Side-chain replacements in a nanobody designed against a Slackia antidote protein

The target was a putative addiction module antidote protein from Slackia.

Target sequence: MRTKFTSWDIQEYLKTEEDIADYLNAAIEENDPEFLQVALGDIARARGMMELSRQTGLSREHLYRALSKDGNPRIKTVEKILDALGVEMVFRKKSPKGKSADSVM

Starting nanobody, numbered sequentially along the chain like the target: QVQLVESGGRLVQTGGSLRLSCAASGDTSSIKFMGWFRQAPGKEREFVAAISRSGRLTYYADSVAGRFTISRDNAKNTVALQMNSLKPEDTAIYYCAAAKKYGDISSFDYWGQGTQVTVSS

Predicted structure:
Amino acid sequence: MRTKFTSWDIQEYLKTEEDIADYLNAAIEENDPEFLQVALGDIARARGMMELSRQTGLSREHLYRALSKDGNPRIKTVEKILDALGVEMVFRKKSPKGKSADSVM
Amino acid sequence: QVQLVESGGRLVQTGGSLRLSCAASGDTSSIKFMGWFRQAPGKEREFVAAISRSGRLTYYADSVAGRFTISRDNAKNTVALQMNSLKPEDTAIYYCAAAKKYGDISSFDYWGQGTQVTVSS
């Protein structure tokens, strides 16, 4: 509150599409559903809610609600947001447990 | 309740290296980020480095980028700061900090007592 920092603010590290994709991928890998919601919100605020609203066609109120910690956006809403952010959602095969290189022998 | 204990601070010469360690105990499963901050006499406490629970996300202040490396060992609930190419300007009390929330400096609610690093010419 009163302690002044040379602040650390994640939004300062979210400048490029690559930064955004890395942050979202890391959020998924943390295996914490709340992190994905927080990460999308952080990115949207870094980009600007008004600009994101224009690009997606969603109202600012809808975006704030969808991207809140307690939000539950439809998959179509998530895809519109991701498209506006310049990233896409891709899927890969889940790695089997116990099938590391060490388990071959 | 998270407790953080720093170690490794000492006097080193300009150009030298030093490794700080921070052990976390208590409710460590709720920690999302750990990091290092520093405070020189008469200055504001400033961010140095942070690392996510998985280790995939690392962030550095511009003043230390390329010289300092943050890492973590989840098995031991420890975070380390490897400091290379030390300068007199790096002299400060170094604090370990932990956050239970992502993406926000105000999320760092837990702090260690600090360890003194002094870099002499």

All structures and binding effects described here were predicted from computer models of the interface, and none was measured.

The S106A, S107D form of the binder was predicted to grip the target about as tightly as the starting design. Neither CDR3 serine had made a steady contact. A106 now lay against target W8, while D107 only grazed target R2. These additions apparently counted for little, and the starting design remained the reference.

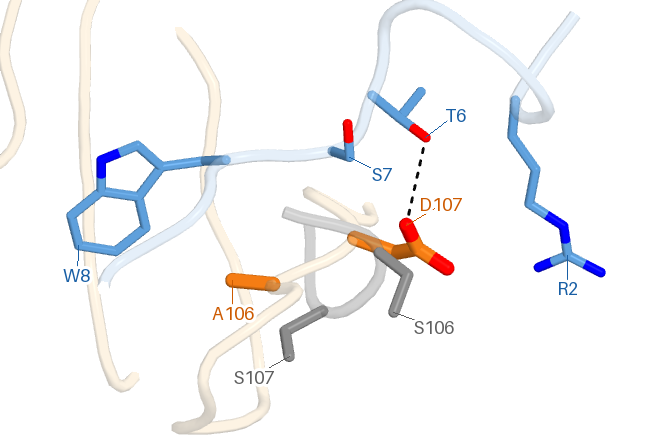
S106A and S107D near target R2, T6, S7 and W8, with old side chains in gray, new ones in orange and target residues in blue. Only one of the repeated predictions is pictured each time, with dashes for its possible hydrogen bonds; only those that persist from model to model count as bonds in the text.

The combination of R56K, G103T, D104T and F108Y was predicted to destabilize binding. In the reference, CDR2 residue R56 had rested on target A26 and E29 and formed a salt bridge with the latter. In CDR3, F108 had packed against target W8, whereas G103 and D104 had only brushed the surface. The new design could not be placed on the target with confidence, so the loss could not be traced to a particular contact, and the replacements were dropped.

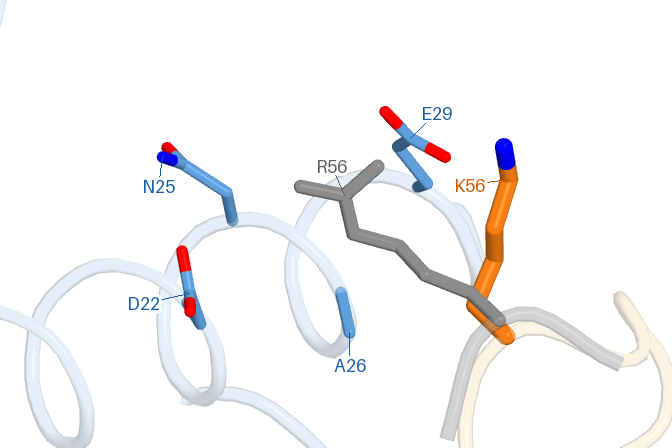
R56K beside target D22, N25, A26 and E29.

Introduced into the reference, S54N, R56K, Y102V and G103A produced a predicted gain in binding. In CDR2, S54 had been hydrogen bonded to target E30; N54 bonded to E29 instead, and K56 preserved the salt bridge to that same glutamate. In CDR3, Y102 had lain on target D32 and F35. The smaller V102 packed against I10 and F35 of the target and made a backbone hydrogen bond to its Y23, while A103, like the glycine before it, made only glancing contact. Binder K32 and F33 also gained packing on target F35 and Y23, respectively, although binder S52 lost its bond to target E30. A compact side chain at position 102 may have let the binder settle closer to this hydrophobic surface, but no replacement was tested alone. All four were carried into the new reference.

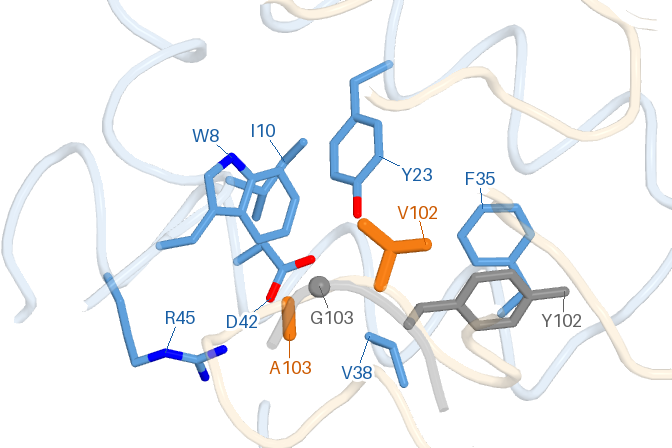
Y102V and G103A among target W8, I10, Y23, F35, V38, D42 and R45.

Predicted binding with K56R, K101Y, V102D and F108L worsened. The restored arginine kept the salt bridge to target E29. Y101 extended the lysine's contact with target V38 to E34 and F35 and added a hydrogen bond to target D32. However, D102 gave up the valine's packing and backbone bond, and L108 did not hold target W8 as the phenylalanine had. The binder shifted, and its framework residue R45 lost backbone bonds to target K4 and T6. A carboxylate was probably a poor substitute for valine on a nonpolar patch, though its share of the loss was uncertain. The reference was retained.

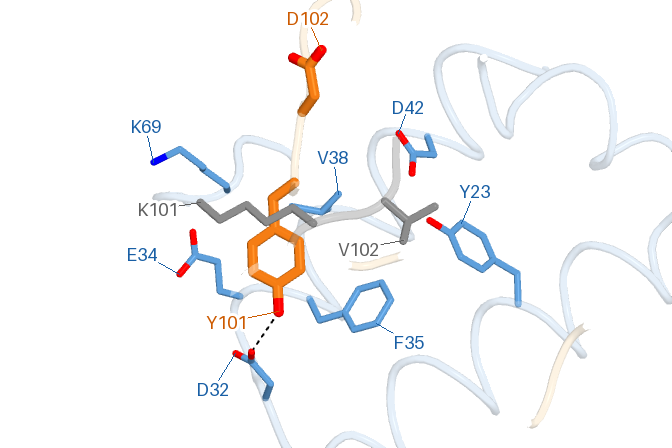
K101Y and V102D with nearby target residues, including D32, E34, F35, V38 and D42.

The D104M form of the binder was expected to grip the target less tightly. Methionine, like aspartate, scarcely reached target W8 and D9, so the longer, nonpolar side chain found no packing of its own. Elsewhere, binder A50 and K56 gained contacts, while binder R45 lost its backbone bond to target K4. These small, opposing changes did not clearly explain the result, and D104M was not kept.

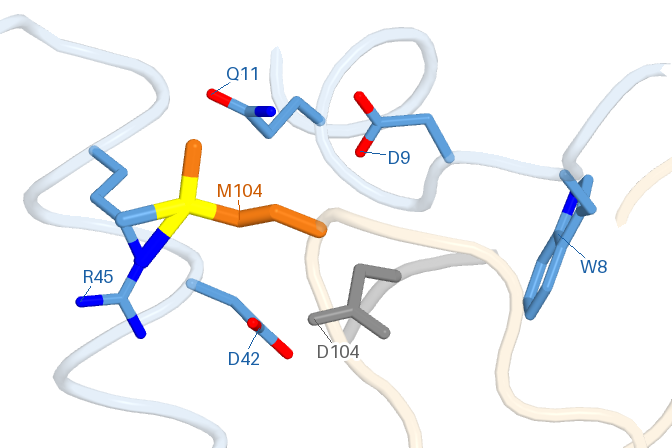
D104M near target W8, D9, Q11, D42 and R45.

The single replacement A99Q was predicted to be strongly stabilizing for binding. Alanine at this CDR3 position had made no lasting contact, whereas glutamine, with its longer reach and terminal amide, formed a hydrogen bond to the backbone of target W8. The binder also moved on the target. Its CDR1 residue K32 exchanged a salt bridge with target D32 for one with D42 and packed against target V38, and binder F33 reached target I10, while framework contacts with target K4 were lost. The gain belonged to this replacement alone, and probably reflected both the new bond and the reseating that accompanied it. This design became the reference.

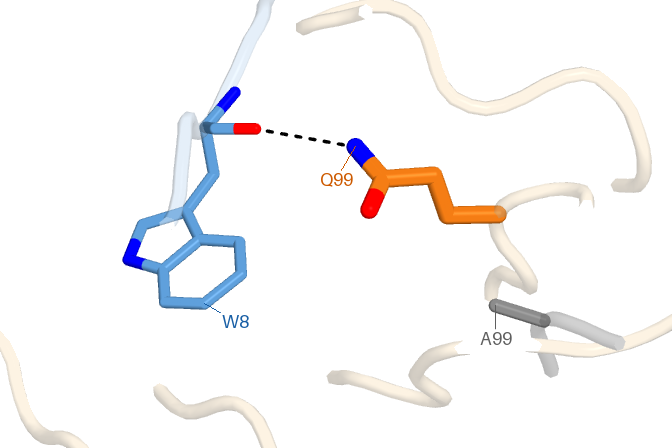
A99Q beside target W8.

Introduced into the new reference, D109T produced a predicted loss in binding. Neither residue made steady contact with the target, but the backbone hydrogen bond from binder D104 to target D42 disappeared. D109 may therefore have helped to hold CDR3 in shape, an indirect role that the contacts could not confirm. The aspartate was retained.

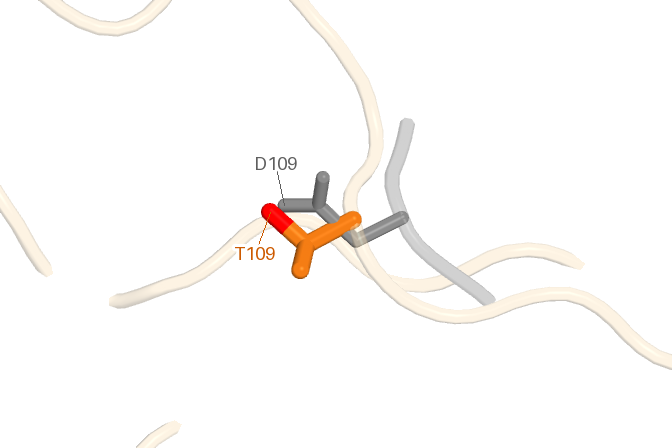
D109T, with no target residue close enough to be drawn.

Predicted binding with A103D and I105D worsened greatly. In the reference, A103 had packed against target V38 and G41, and I105 had lightly touched target W8 and D9. Neither aspartate made a steady contact. Between them, binder D104 lost its hold on target D42 and R45, and binder S106 lost its backbone bond to target W8, gaining one to D9 instead. Added negative charge near the target's own aspartates, and against a nonpolar helix face, plausibly displaced this stretch of the loop. Both replacements were discarded.

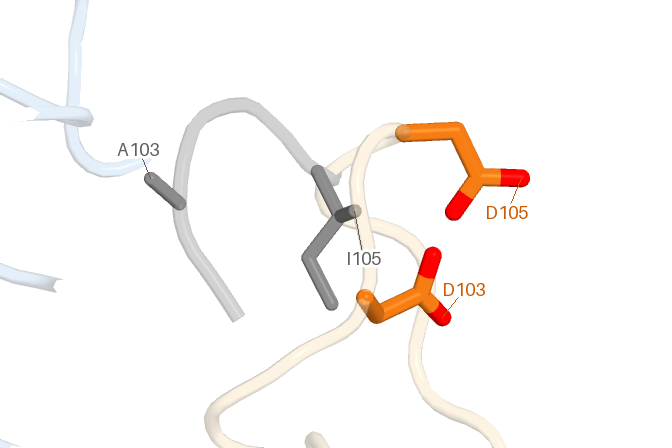
A103D and I105D, with the old binder laid onto the new pose and no target residue close enough to be drawn.

The Y59H, K101R form of the binder was predicted to grip the target far less tightly. Y59 in CDR2 had covered target W8, I10 and Y13, while K101 had formed salt bridges with target D32 and E34 and lain along E34 and F35. Histidine offered a smaller, more polar ring, and arginine kept the charge in a bulkier group. Either might have spoiled the fit, but no reliable binding orientation emerged to distinguish them, and the reference stood.

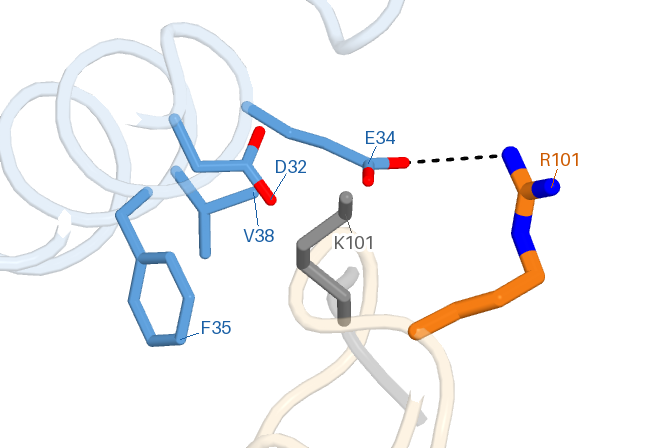
K101R near target D32, E34, F35 and V38.

The pairing of Y59V with Q99F was predicted to destabilize binding. V59 kept only target Y13 from the cluster that tyrosine had spanned. F99 packed against target W8 but could not supply glutamine's hydrogen bond to its backbone. The binder shifted again: its K32 left target V38 and D42 for E30 and D32, and its F33 lost target W8. Added aromatic packing at position 99 apparently did not make up for the lost bond and the shorter side chain at 59. Neither replacement was adopted.

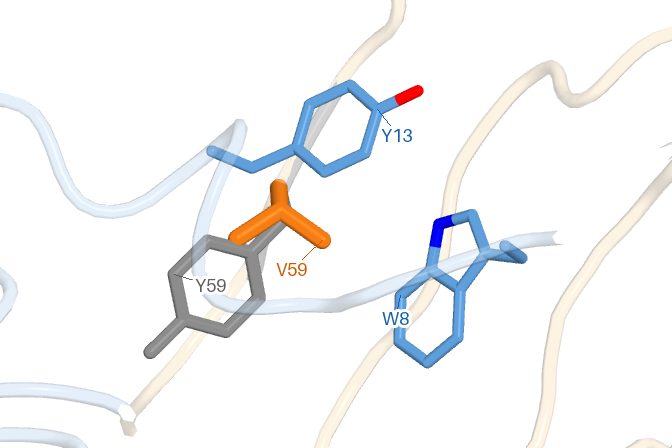
Y59V beside target W8 and Y13, with the old binder laid onto the new pose.

Introduced into the reference, N54A and K100L produced a large predicted loss in binding. N54 had by then been hydrogen bonded to the backbone of target A26 and packed against target E30. Alanine kept only the bond from its own backbone to E30. Binder R53 also lost contact with target F35, and binder A103 with target V38 and G41. Removal of the asparagine amide was the most visible cause, but position 100, which had no steady contact with either side chain, could have acted through the shape of CDR3. The reference was unchanged.

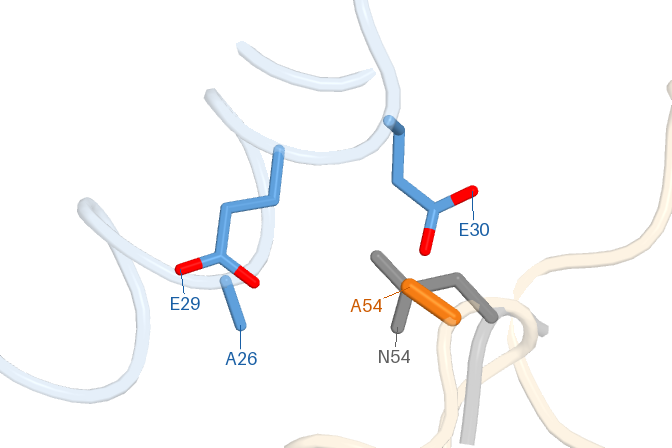
N54A beside target A26, E29 and E30.

Predicted binding with S29I, S52P, L57F and F108L worsened sharply. The serines had only skimmed target D32 and E30, respectively, whereas L57 had packed against target Y23 and A26, and F108 against target W8. Proline could have distorted CDR2, and phenylalanine could have crowded the site of L57, but these remained conjectures because the model found no dependable placement for the binder. None of the replacements was kept.

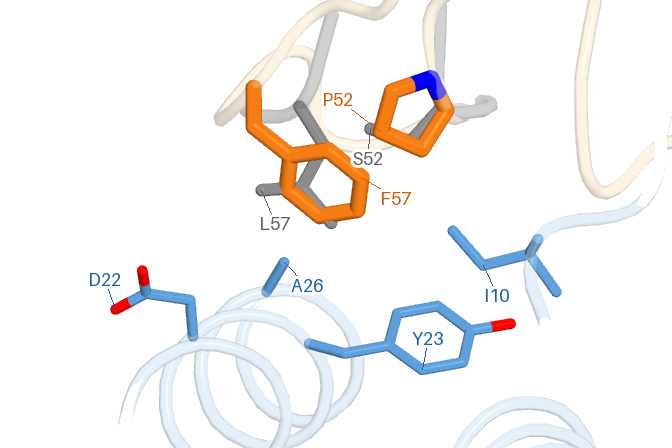
L57F and S52P near target I10, D22, Y23 and A26, with the variant laid onto the earlier design's pose.

The S29F, D104G form of the binder was predicted to grip the target more tightly. In CDR1, F29 packed against target D32, which serine had hardly reached. G104 gave up the aspartate's hydrogen bond to target Q11 and its packing on target R45, yet kept the backbone bond to target D42. Glycine may have eased the turn of the loop, as methionine would not have done, while removing a negative charge near D42. The gain could equally have come from F29, and both replacements passed into the reference.

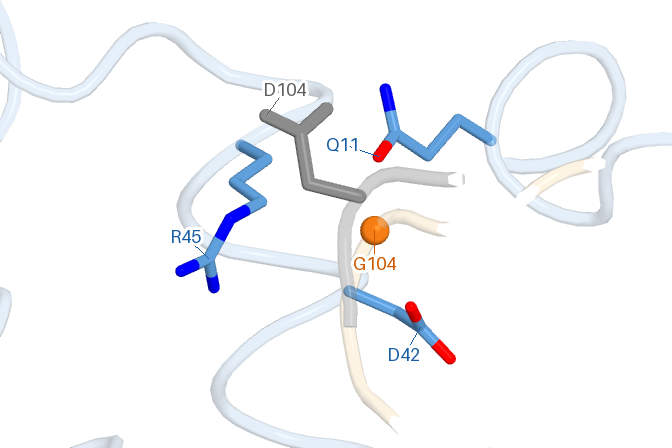
D104G near target Q11, D42 and R45.

The replacement I31S was predicted to be strongly destabilizing for binding. I31 had made only marginal contact with target F35, and serine made no steady contact at all. So small a difference did not account for the size of the effect, although isoleucine may have supported CDR1 from within. It was retained.

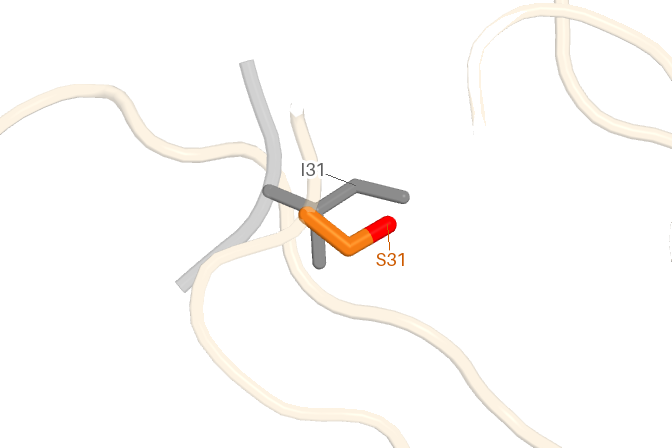
I31S, with no target residue close enough to be drawn.

Introduced into the reference, F108M produced a large predicted loss in binding. Phenylalanine had packed against both S7 and W8 of the target, and methionine kept only W8. Because this replacement was made alone, it suggested that hydrophobicity was insufficient here and that the flat, rigid ring mattered. The earlier losses in designs containing L108 were consistent with this reading, and F108 stayed.

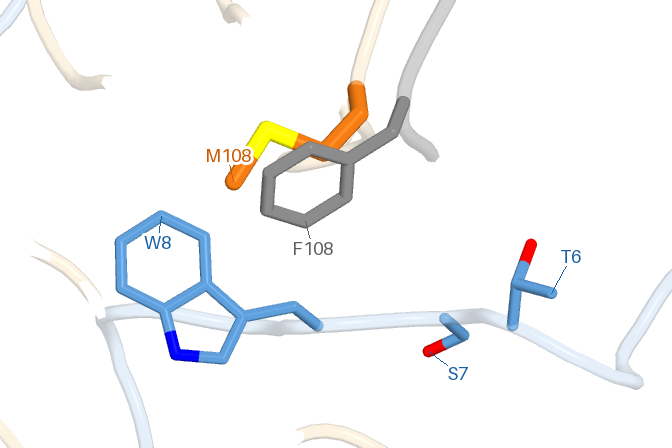
F108M beside target T6, S7 and W8.

Predicted binding with K32N, A50V, N54D and S106F worsened markedly, and the design had no trustworthy position on the target. In the reference, K32 had packed on target F35 and V38 and paired with target D42, while N54 had engaged target A26 and E30. A50 had lain against target W8, and S106 had bonded to that residue's backbone. The replacements removed a positive charge, put a negative one beside target glutamates and added bulk around W8. Any of these could have contributed, and none was carried forward.

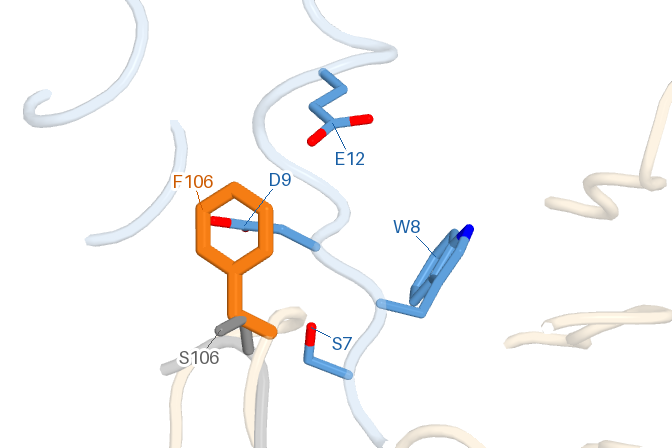
S106F near target S7, W8, D9 and E12, with the variant laid onto the earlier design's pose.

The best design overall was thus the one that combined S29F, S54N, R56K, A99Q, Y102V, G103A and D104G. Its interface was modelled with confidence, and it was predicted to bind far better than the starting nanobody.

Final sequence: QVQLVESGGRLVQTGGSLRLSCAASGDTFSIKFMGWFRQAPGKEREFVAAISRNGKLTYYADSVAGRFTISRDNAKNTVALQMNSLKPEDTAIYYCAAQKKVAGISSFDYWGQGTQVTVSS

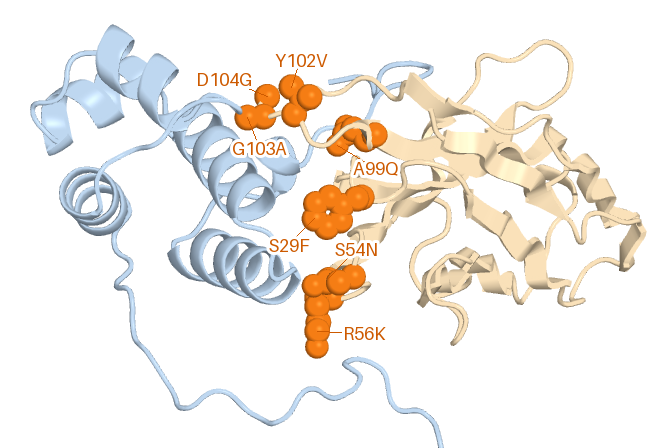
The whole final complex, with the target in pale blue, the binder in pale orange and side chains that differ from the start as orange spheres.

Taken together, the predictions favored a binder that enclosed target W8 with the aromatic residues F33, F47, Y59 and F108 and the small A50, and that bonded to the backbone of W8 through Q99 and S106. The best single-replacement evidence supported glutamine at 99, phenylalanine at 108 and, away from close contact, I31 and D109. On the target's helices, the models favored nonpolar packing by binder L57 against Y23 and A26 and by binder A103 against V38 and G41. The target's acidic residues were best met by positive side chains, with binder K32 at D42, R53 at E30 and D32, K56 at E29, and K101 at D32 and E34. Binder N54, F29, V102 and G104 also featured in the best design, although each had arrived with other replacements. The predictions disfavored loss of the ring at 108 and methionine at 104 and, less certainly because other changes accompanied them, smaller residues at 59 and aspartate at 102, 103 or 105.